The target was a helix-turn-helix transcriptional regulator from an unclassified Adlercreutzia, or possibly one domain of that protein. Its site was largely helical, with basic side chains lying beside exposed phenylalanines and a stretch of polar residues.

Target sequence: MEERRLIGSRIAFARKAAQLNQAELGREIGVSGQTISNWETARYVPSASDVVALSKTLHCSSDFLLGLSDSFTFTQRNRSSHLR

Starting antibody Fv: VH: EVQLVQSGAEVKKPGSSVKVSCKASGYTFTEYFMHWVRQAPGQGLEWIGYIFPLVGFPKYAQKFQGRVTLTSDKSTSTAYMELSSLRSEDTAVYYCAREGQGEEALDVWGQGTTVTVSS VL: DIQMTQSPSSLSASVGDRVTITCRASEHIDKYLSWYQQKPGKVPKLLIYNAKSLAEGVPSRFSGSGSGTDFTLTISSLQPEDVATYYCQHSYNLPYTFGQGTRLEIK

The two are predicted to dock like this:
Amino acid sequence: MEERRLIGSRIAFARKAAQLNQAELGREIGVSGQTISNWETARYVPSASDVVALSKTLHCSSDFLLGLSDSFTFTQRNRSSHLR
Amino acid sequence: EVQLVQSGAEVKKPGSSVKVSCKASGYTFTEYFMHWVRQAPGQGLEWIGYIFPLVGFPKYAQKFQGRVTLTSDKSTSTAYMELSSLRSEDTAVYYCAREGQGEEALDVWGQGTTVTVSS
Amino acid sequence: DIQMTQSPSSLSASVGDRVTITCRASEHIDKYLSWYQQKPGKVPKLLIYNAKSLAEGVPSRFSGSGSGTDFTLTISSLQPEDVATYYCQHSYNLPYTFGQGTRLEIK
């Protein structure tokens, strides 16, 4: 339950940082806006493949999304996460 | 249980700045967006901006861009709104409000801080 | 910026009446609309989010409907404690603007 809430909040943050509403994000990764809402409210947990899609689309590490890191310095847009 | 407690009323002169605090308790402060909203006397609600305390990352309504600064202190679970170059039309009650997780809506509100700008 | 226009600006109704308040967005906002109640001298309280979802602890006489640009808050049977100003707010994109408010009084 606590881990679900954390994952949900990280999705919401990363989505807003990318300037997407839930419907727009859903369209980008091939799920409904309601599915995004269900993840963000912690009603359901995204699958591993969903987390991969979120990470790629939102330019955000899966570690941040899963709460394994609090660092939001990763960005695939700059492709800087693997240069070090 | 979940509470947002704001700093006390302020009386300011035009051209000065004000910094309002909002102390959160009863929930994980860093994992919820915190919004700021104001209400001038006898008027409606006006959205100022929000911040995600874990990362910072403030966003502002264009009207306030350049005059407002939203910050937070994770160690004290406190959000701050600073408004500079105050004018009489900035006289209002200023609220902090938490965005409910996944709701895109403000589910917990602070008690409000009255800021009066007068010469 | 998306403008939110509420109708009516104010109204009076009797206890037991069905009350309808509308909110119109200047652009399509899907379901990203919330409703707030502000009783005299009190802070705002969330009633409805995502156009239709009832917030925790809100009486079932409150309901929301609509999508796109036209939204409605309904009080099925007005109670004395429902005297308040009601605000809509969108969360479709920044900025998250509020409607101008609808003041509800008891006749």
């Amino acid at each position: 339950m606590e881990e679900r809430r954390l994952i949900g909040s990280r999705i919401a943050f990363a989505r807003k940082a990318a300037q997407l509403n839930q419907a727009e994000l859903g369209r980008e990764i091939g799920v409904s806006g309601q599915t995004i809402s269900n993840w963000e409210t912690a009603r359901y947990v995204p699958s591993a493949s969903d987390v991969v899609a979120l990470s790629k689309t939102l330019h955000c590490s899966s570690d941040f999304l899963l709460g394994l890191s609090d660092s939001f310095t990763f960005t695939q847009r700059n492709r800087s996460s693997h240069l070090r | 249980e979940v509470q947002l407690v704001q700093s006390g009323a302020e009386v300011k002169k035009p051209g000065s700045s004000v910094k309002v605090s909002c102390k959160a308790s009863g929930y994980t402060f860093t994992e919820y967006f915190m919004h700021w909203v104001r209400q001038a006397p006898g008027q409606g609600l006006e959205w100022i901006g929000y911040i995600f305390p874990l990362v910072g990352f403030p966003k502002y309504a264009q009207k306030f861009q350049g005059r407002v600064t939203l910050t937070s202190d994770k160690s004290t679970s406190t959000a701050y709104m600073e408004l500079s170059s105050l004018r009489s039309e900035d006289t209002a009650v200023y609220y902090c409000a938490r965005e409910g997780q996944g709701e895109e809506a403000l589910d917990v509100w602070g008690q409000g801080t009255t800021v009066t700008v007068s010469s | 910026d998306i403008q939110m226009t509420q109708s009516p600006s104010s109204l009076s109704a009797s206890v037991g009446d069905r009350v309808t308040i509308t909110c119109r967005a200047s652009e399509h906002i899907d379901k990203y609309l919330s409703w707030y109640q502000q009783k005299p001298g009190k802070v705002p309280k969330l009633l409805i989010y995502n156009a239709k979802s009832l917030a925790e602890g809100v009486p079932s006489r409150f309901s929301g409907s609509g999508s796109g640009t036209d939204f409605t808050l309904t009080i099925s049977s007005l109670q004395p404690e429902d005297v308040a100003t009601y605000y809509c707010q969108h969360s479709y994109n920044l900025p998250y603007t509020f409607g101008q408010g609808t003041r509800l009084e008891i006749k």

All structures and effects came from computing and comparing models of the complex, and none was measured. Antibody residues carry H: for the heavy chain or L: for the light chain, and target residues have no prefix. Numbering runs sequentially along each chain.

In the starting model, H:Phe33, H:Phe52, H:Val55 and H:Phe57 gathered around the target's Phe13, while H:Glu99 and H:Glu104 formed salt bridges with Lys16. The light chain met Asn21, Gln22, Ala23 and Gln34. Each step was compared with the parent sequence, meaning the best design up to that point.

Step 1, H:Gly102Thr in CDR-H3, was predicted to diminish binding. The glycine had grazed Gln22, Ser37, Glu40 and Thr41, whereas threonine made no lasting contact. H:Glu103 gained hydrogen bonds to Gln22 and Ser37, but H:Gln101 lost its bond to the Arg5 backbone and H:Tyr50 left Lys16. A branched side chain may have forced the loop into a less suitable shape.

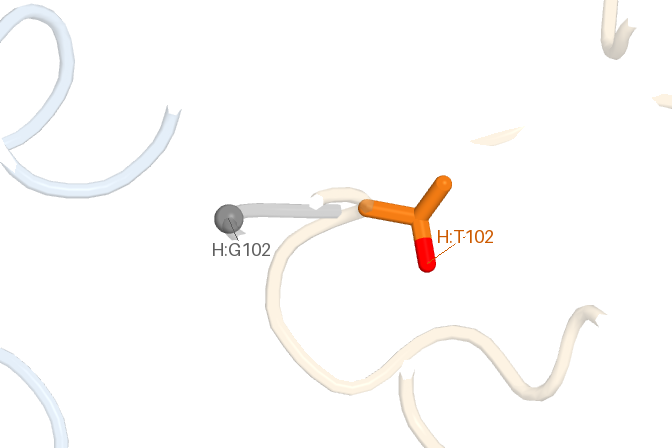
H:Gly102Thr, with the old binder laid onto the new pose and no target residue near enough to draw; close-ups show old side chains in gray, new ones in orange and target residues in blue. The close-ups each come from a single predicted structure, whose polar contacts are dashed; the text counts only contacts that most of the models share.

With H:Leu54Ser in CDR-H2, computed binding went down sharply in step 2. Leucine had rested against Arg10, Phe64 and Asp70, but serine only brushed Arg10 and Asp70, and neighboring H:Val55 lost Phe72. Serine was probably too short and polar to cover this patch, and new contacts elsewhere with Ala12 and Ser9 did not compensate.

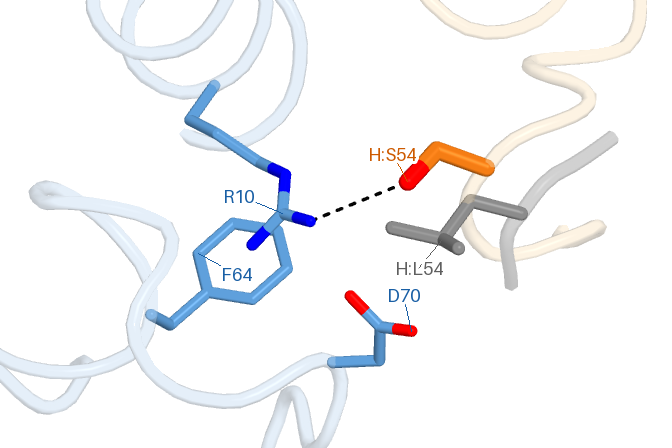
H:Leu54Ser beside the target's Arg10, Phe64 and Asp70.

Step 3 introduced H:Phe33Arg in CDR-H1 and ranked far lower. The phenylalanine ring had lain against Phe13 and Lys16, and the variant could not be placed reliably on the target. Replacing a nonpolar ring with a positive charge next to Lys16 was a plausible cause.

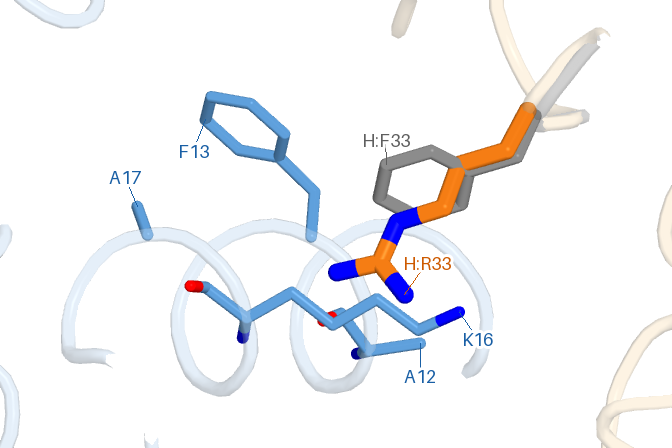
H:Phe33Arg laid onto the earlier design's pose, with the target's Ala12, Phe13, Lys16 and Ala17.

In step 4, H:Val55Leu in CDR-H2 and H:Glu99Trp in CDR-H3 were together computed to be highly unfavorable. Valine had nestled among Phe13, Phe64 and Phe72, and glutamate had paired with Lys16. No dependable binding arrangement emerged. Removing the salt bridge or crowding the aromatic patch could each have contributed, and the mutations were not tested separately.

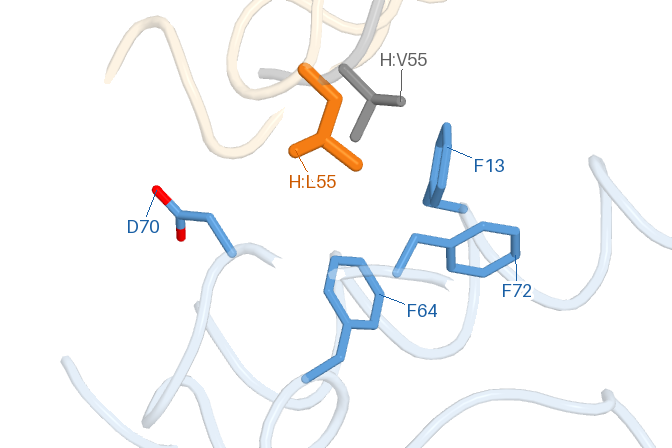
H:Val55Leu with the target's Phe13, Phe64, Asp70 and Phe72.

H:Lys59Gln in CDR-H2, step 5, was predicted to boost binding and entered the parent sequence. Lysine had only skimmed Gln19, and glutamine had no consistent partner. Elsewhere, H:Phe33 reached Ala12, H:Phe52 reached Ser9 and L:Tyr96 formed a hydrogen bond to Lys16, while H:Glu31 lost its hydrogen bond to Ser9 and its salt bridge with Arg10. The benefit appeared indirect, perhaps from removing a positive charge near a basic surface.

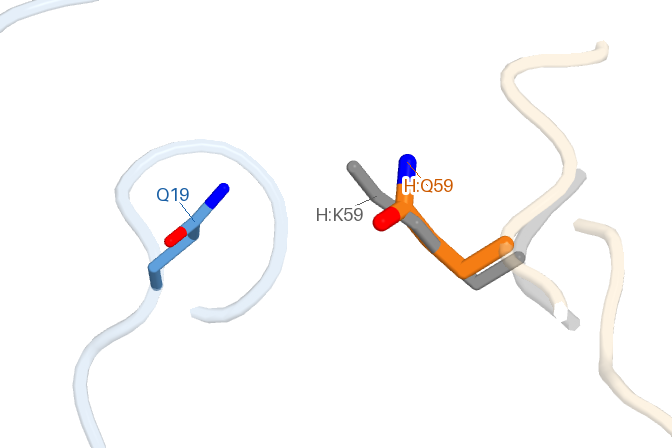
H:Lys59Gln and the target's Gln19.

Step 6, H:Leu54Tyr, ranked far below the new parent sequence. Leucine had sat against Arg10 and Phe64, and with tyrosine the antibody's position on the target became uncertain. Taken with the serine result, this suggested a space that suited a medium-sized nonpolar side chain and could not easily hold a longer ring with a hydroxyl group.

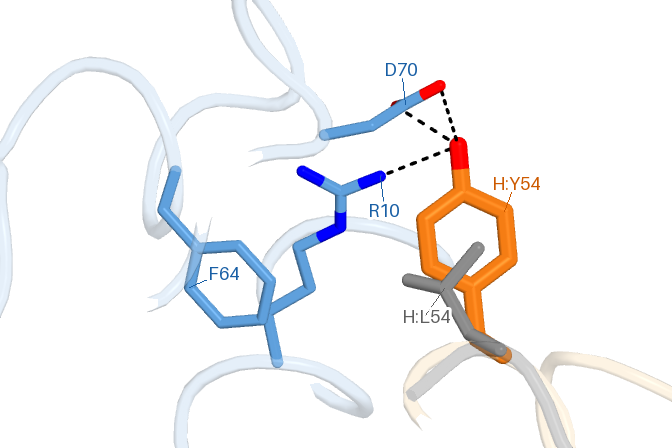
H:Leu54Tyr near Arg10, Phe64 and Asp70 of the target.

Computed binding was essentially unchanged by H:Gly31 replacing glutamate in CDR-H1 (H:Glu31Gly, step 7), and the mutation was not kept. In the parent sequence, the glutamate had formed a salt bridge with Arg5. Glycine made only glancing contact with Ser9, and H:Leu54 lost Arg10. That bridge apparently added little, consistent with the glutamate having already switched arginine partners between models.

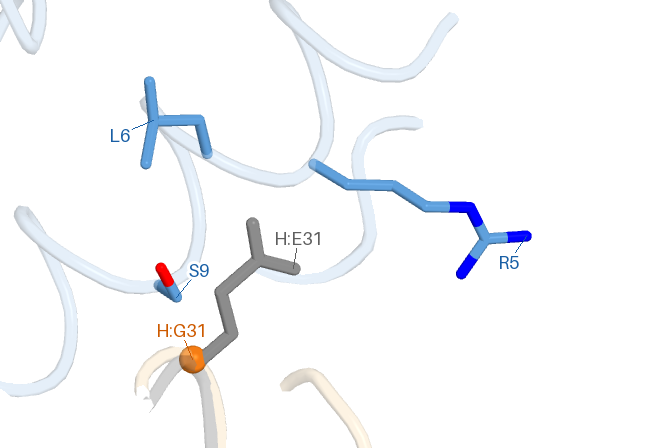
H:Glu31Gly with the target's Arg5, Leu6 and Ser9.

Step 8, H:Phe33Ile, was predicted to diminish binding greatly. Phenylalanine had spanned Ala12, Phe13 and Lys16, whereas isoleucine reached only Lys16. The losses spread, as H:Tyr50 parted from Lys16, H:Phe52 from Ser9 and H:Val55 from Phe64. Since both arginine and isoleucine fared poorly, the position seemed to need the breadth of a flat ring as well as nonpolar character.

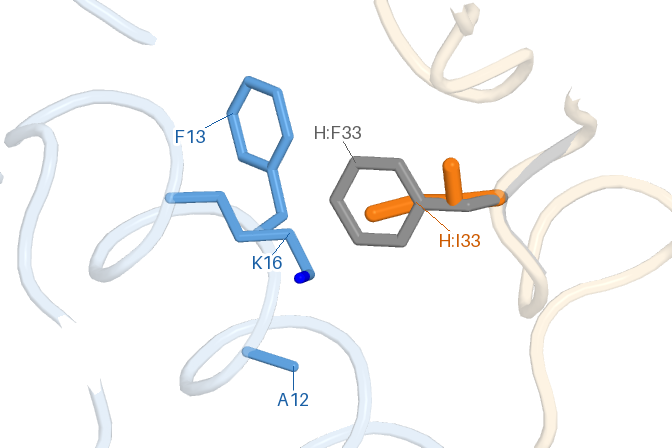
H:Phe33Ile alongside the target's Ala12, Phe13 and Lys16.

The CDR-H3 mutations H:Glu99Tyr and H:Glu104Trp, combined in step 9, sent computed binding steeply down. Both glutamates had formed salt bridges with Lys16, and H:Glu104 had also paired with Arg15 while lying near the like-charged Glu40. The variant gave no trustworthy model of the complex. Any relief from that repulsion was probably outweighed by lost charge pairing or added bulk, though neither mutation could be blamed individually.

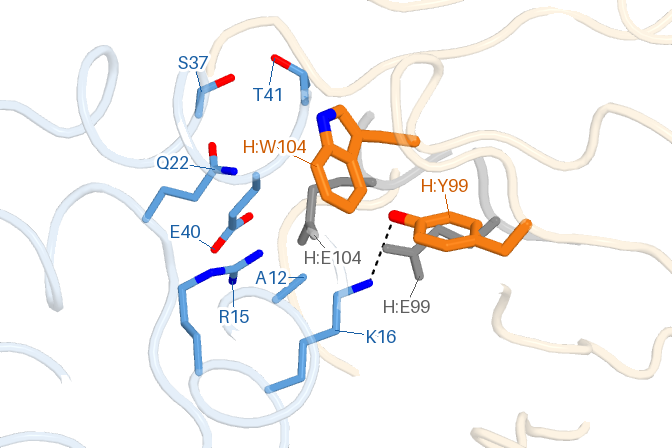
H:Glu99Tyr and H:Glu104Trp with the target's Ala12, Arg15, Lys16, Gln22, Ser37, Glu40 and Thr41.

In step 10, H:Tyr50Asp in CDR-H2 was computed to be strongly unfavorable. Tyrosine had leaned on Lys16, but aspartate found no stable contact despite its complementary charge. H:Phe33 also lost Ala12, H:Val55 lost Phe72, and the L:Tyr92 backbone lost its hydrogen bond to Asn21. The ring likely supported the lysine's long side chain in a way that a short acid could not.

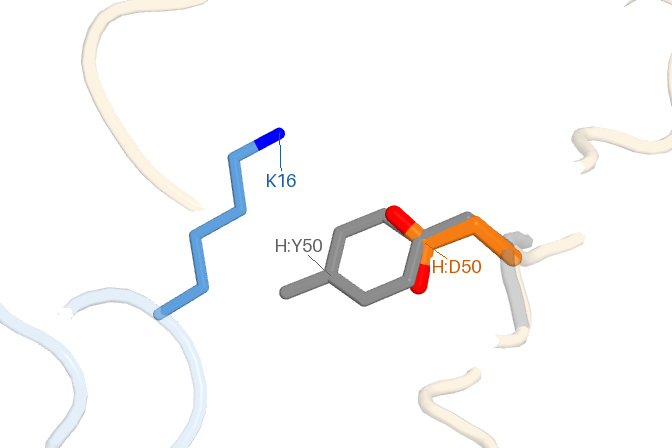
H:Tyr50Asp and the target's Lys16.

Step 11, H:Phe57Val in CDR-H2, ranked lower. Phenylalanine had covered Phe13 and Ala17, while valine retained only Phe13, and H:Leu54 slipped off Arg10. The smaller side chain presumably lacked the reach to bridge successive turns of the target helix.

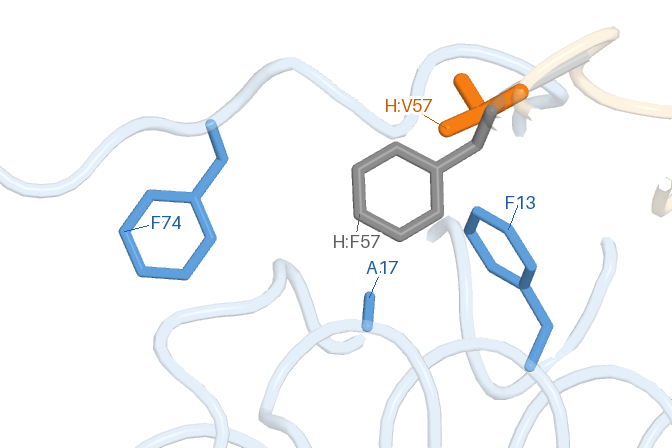
H:Phe57Val near the target's Phe13, Ala17 and Phe74.

A large drop in computed binding followed H:Phe52Leu, also in CDR-H2, in step 12. The ring had touched Ser9 and Phe13, and leucine kept only the latter. H:Gln101 picked up Ser9, but H:Val55 lost Phe64. As at H:Phe33, an aliphatic replacement seemed to loosen the surrounding cluster.

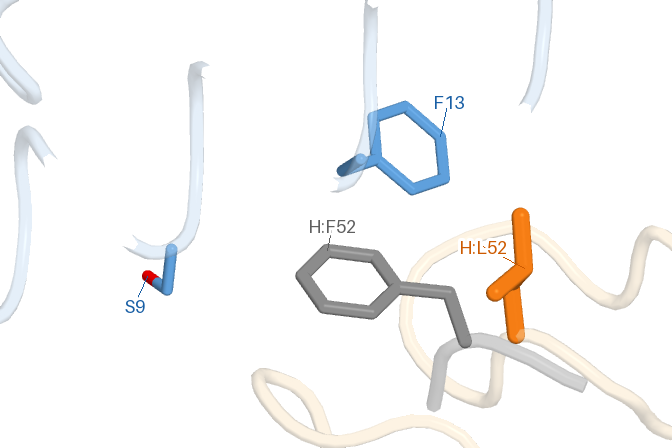
H:Phe52Leu with Ser9 and Phe13 of the target.

Step 13, H:Tyr32His in CDR-H1, was computed to be favorable and was carried forward. Tyrosine had made marginal contact with Arg5, and histidine had no persistent contact with the target. H:Glu104 settled against Lys16, while H:Phe33 lost Ala12 and L:Tyr96 lost its hydrogen bond to Lys16. These shifts did not clearly explain the gain.

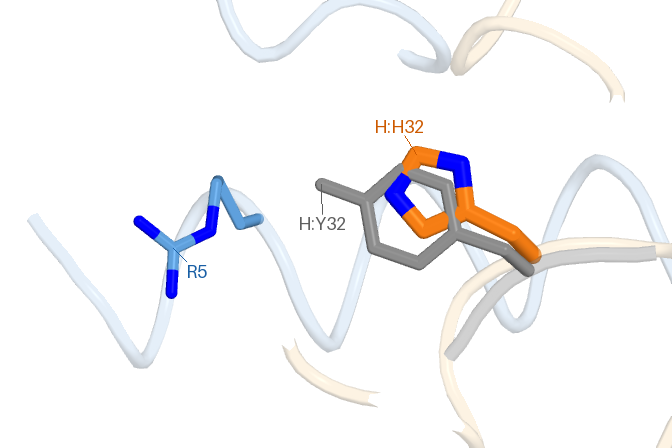
H:Tyr32His and the target's Arg5.

Pairing H:Leu54Phe in CDR-H2 with H:Gln101Arg in CDR-H3 was predicted to diminish binding severely in step 14. Phenylalanine preserved leucine's contacts with Arg10, Phe64 and Asp70. Glutamine had lain against Arg5 and made hydrogen bonds to the backbones of Arg5 and Glu40. Arginine gave those up, rested on Glu40 and Thr41, and brought its charge close to Arg5. Repulsion was a reasonable explanation, but a cost from the larger ring could not be excluded.

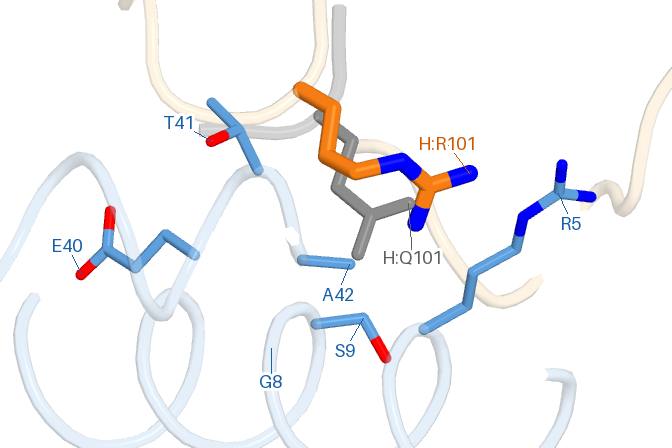
H:Gln101Arg among the target's Arg5, Gly8, Ser9, Glu40, Thr41 and Ala42.

Step 15 combined H:Gly100Ala and H:Gln101Thr in CDR-H3, and computed binding went up, so both joined the parent sequence. Neither H:Gly100 nor the alanine replacing it engaged the target steadily. Threonine traded glutamine's contacts with Arg5 and Glu40 for a place against Ser9. The H:Gly102 backbone gained a hydrogen bond to Ser37 and H:Glu31 nestled against Arg5, while H:Glu104 lost its close packing with Lys16 but kept the salt bridge. The pair may have steadied a useful loop shape, although their separate contributions remained unknown.

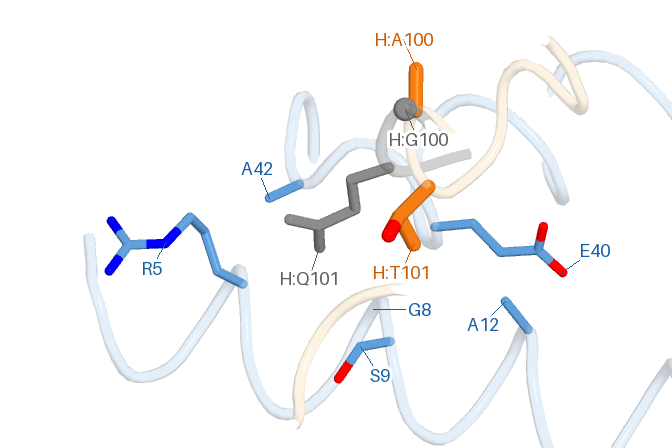
H:Gly100Ala and H:Gln101Thr with the target's Arg5, Gly8, Ser9, Ala12, Glu40 and Ala42.

The best design overall carried H:Tyr32His, H:Lys59Gln, H:Gly100Ala and H:Gln101Thr. It ranked far higher than the starting antibody, and its interface was predicted with confidence.

Final sequence: VH: EVQLVQSGAEVKKPGSSVKVSCKASGYTFTEHFMHWVRQAPGQGLEWIGYIFPLVGFPQYAQKFQGRVTLTSDKSTSTAYMELSSLRSEDTAVYYCAREATGEEALDVWGQGTTVTVSS VL: DIQMTQSPSSLSASVGDRVTITCRASEHIDKYLSWYQQKPGKVPKLLIYNAKSLAEGVPSRFSGSGSGTDFTLTISSLQPEDVATYYCQHSYNLPYTFGQGTRLEIK

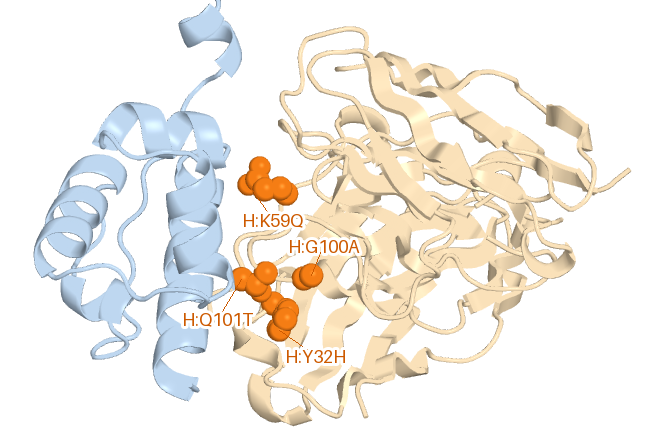
The whole final complex, with the target in pale blue, the binder in pale orange and the side chains that differ from the start as orange spheres.

Taken together, the predictions favored an aromatic cluster around the target's Phe13 and Lys16, built from H:Phe33, H:Tyr50, H:Phe52 and H:Phe57. Beside it, they favored a medium-sized aliphatic side chain, H:Leu54, against Arg10 and Phe64. H:Val55 completed that nonpolar patch, and the acids H:Glu99 and H:Glu104 matched the basic patch of Arg15 and Lys16, although these three were only changed in paired mutations. Glycine was preferred to threonine at H:Gly102, whose backbone finally bonded to Gln22 and Ser37. L:Lys31, L:Tyr32 and L:Tyr92 held the edge formed by Gln34, Asn21 and Ala23, but went untested.

The predicted gains came from the margins of the interface: a neutral H:Gln59, a smaller ring in H:His32, and the compact pair H:Ala100 and H:Thr101. The models argued against replacing the central rings with aliphatic or charged residues, making H:Leu54 much smaller or bulkier, swapping the Lys16-binding acids for aromatics, and probably placing positive charge beside Lys16 or Arg5.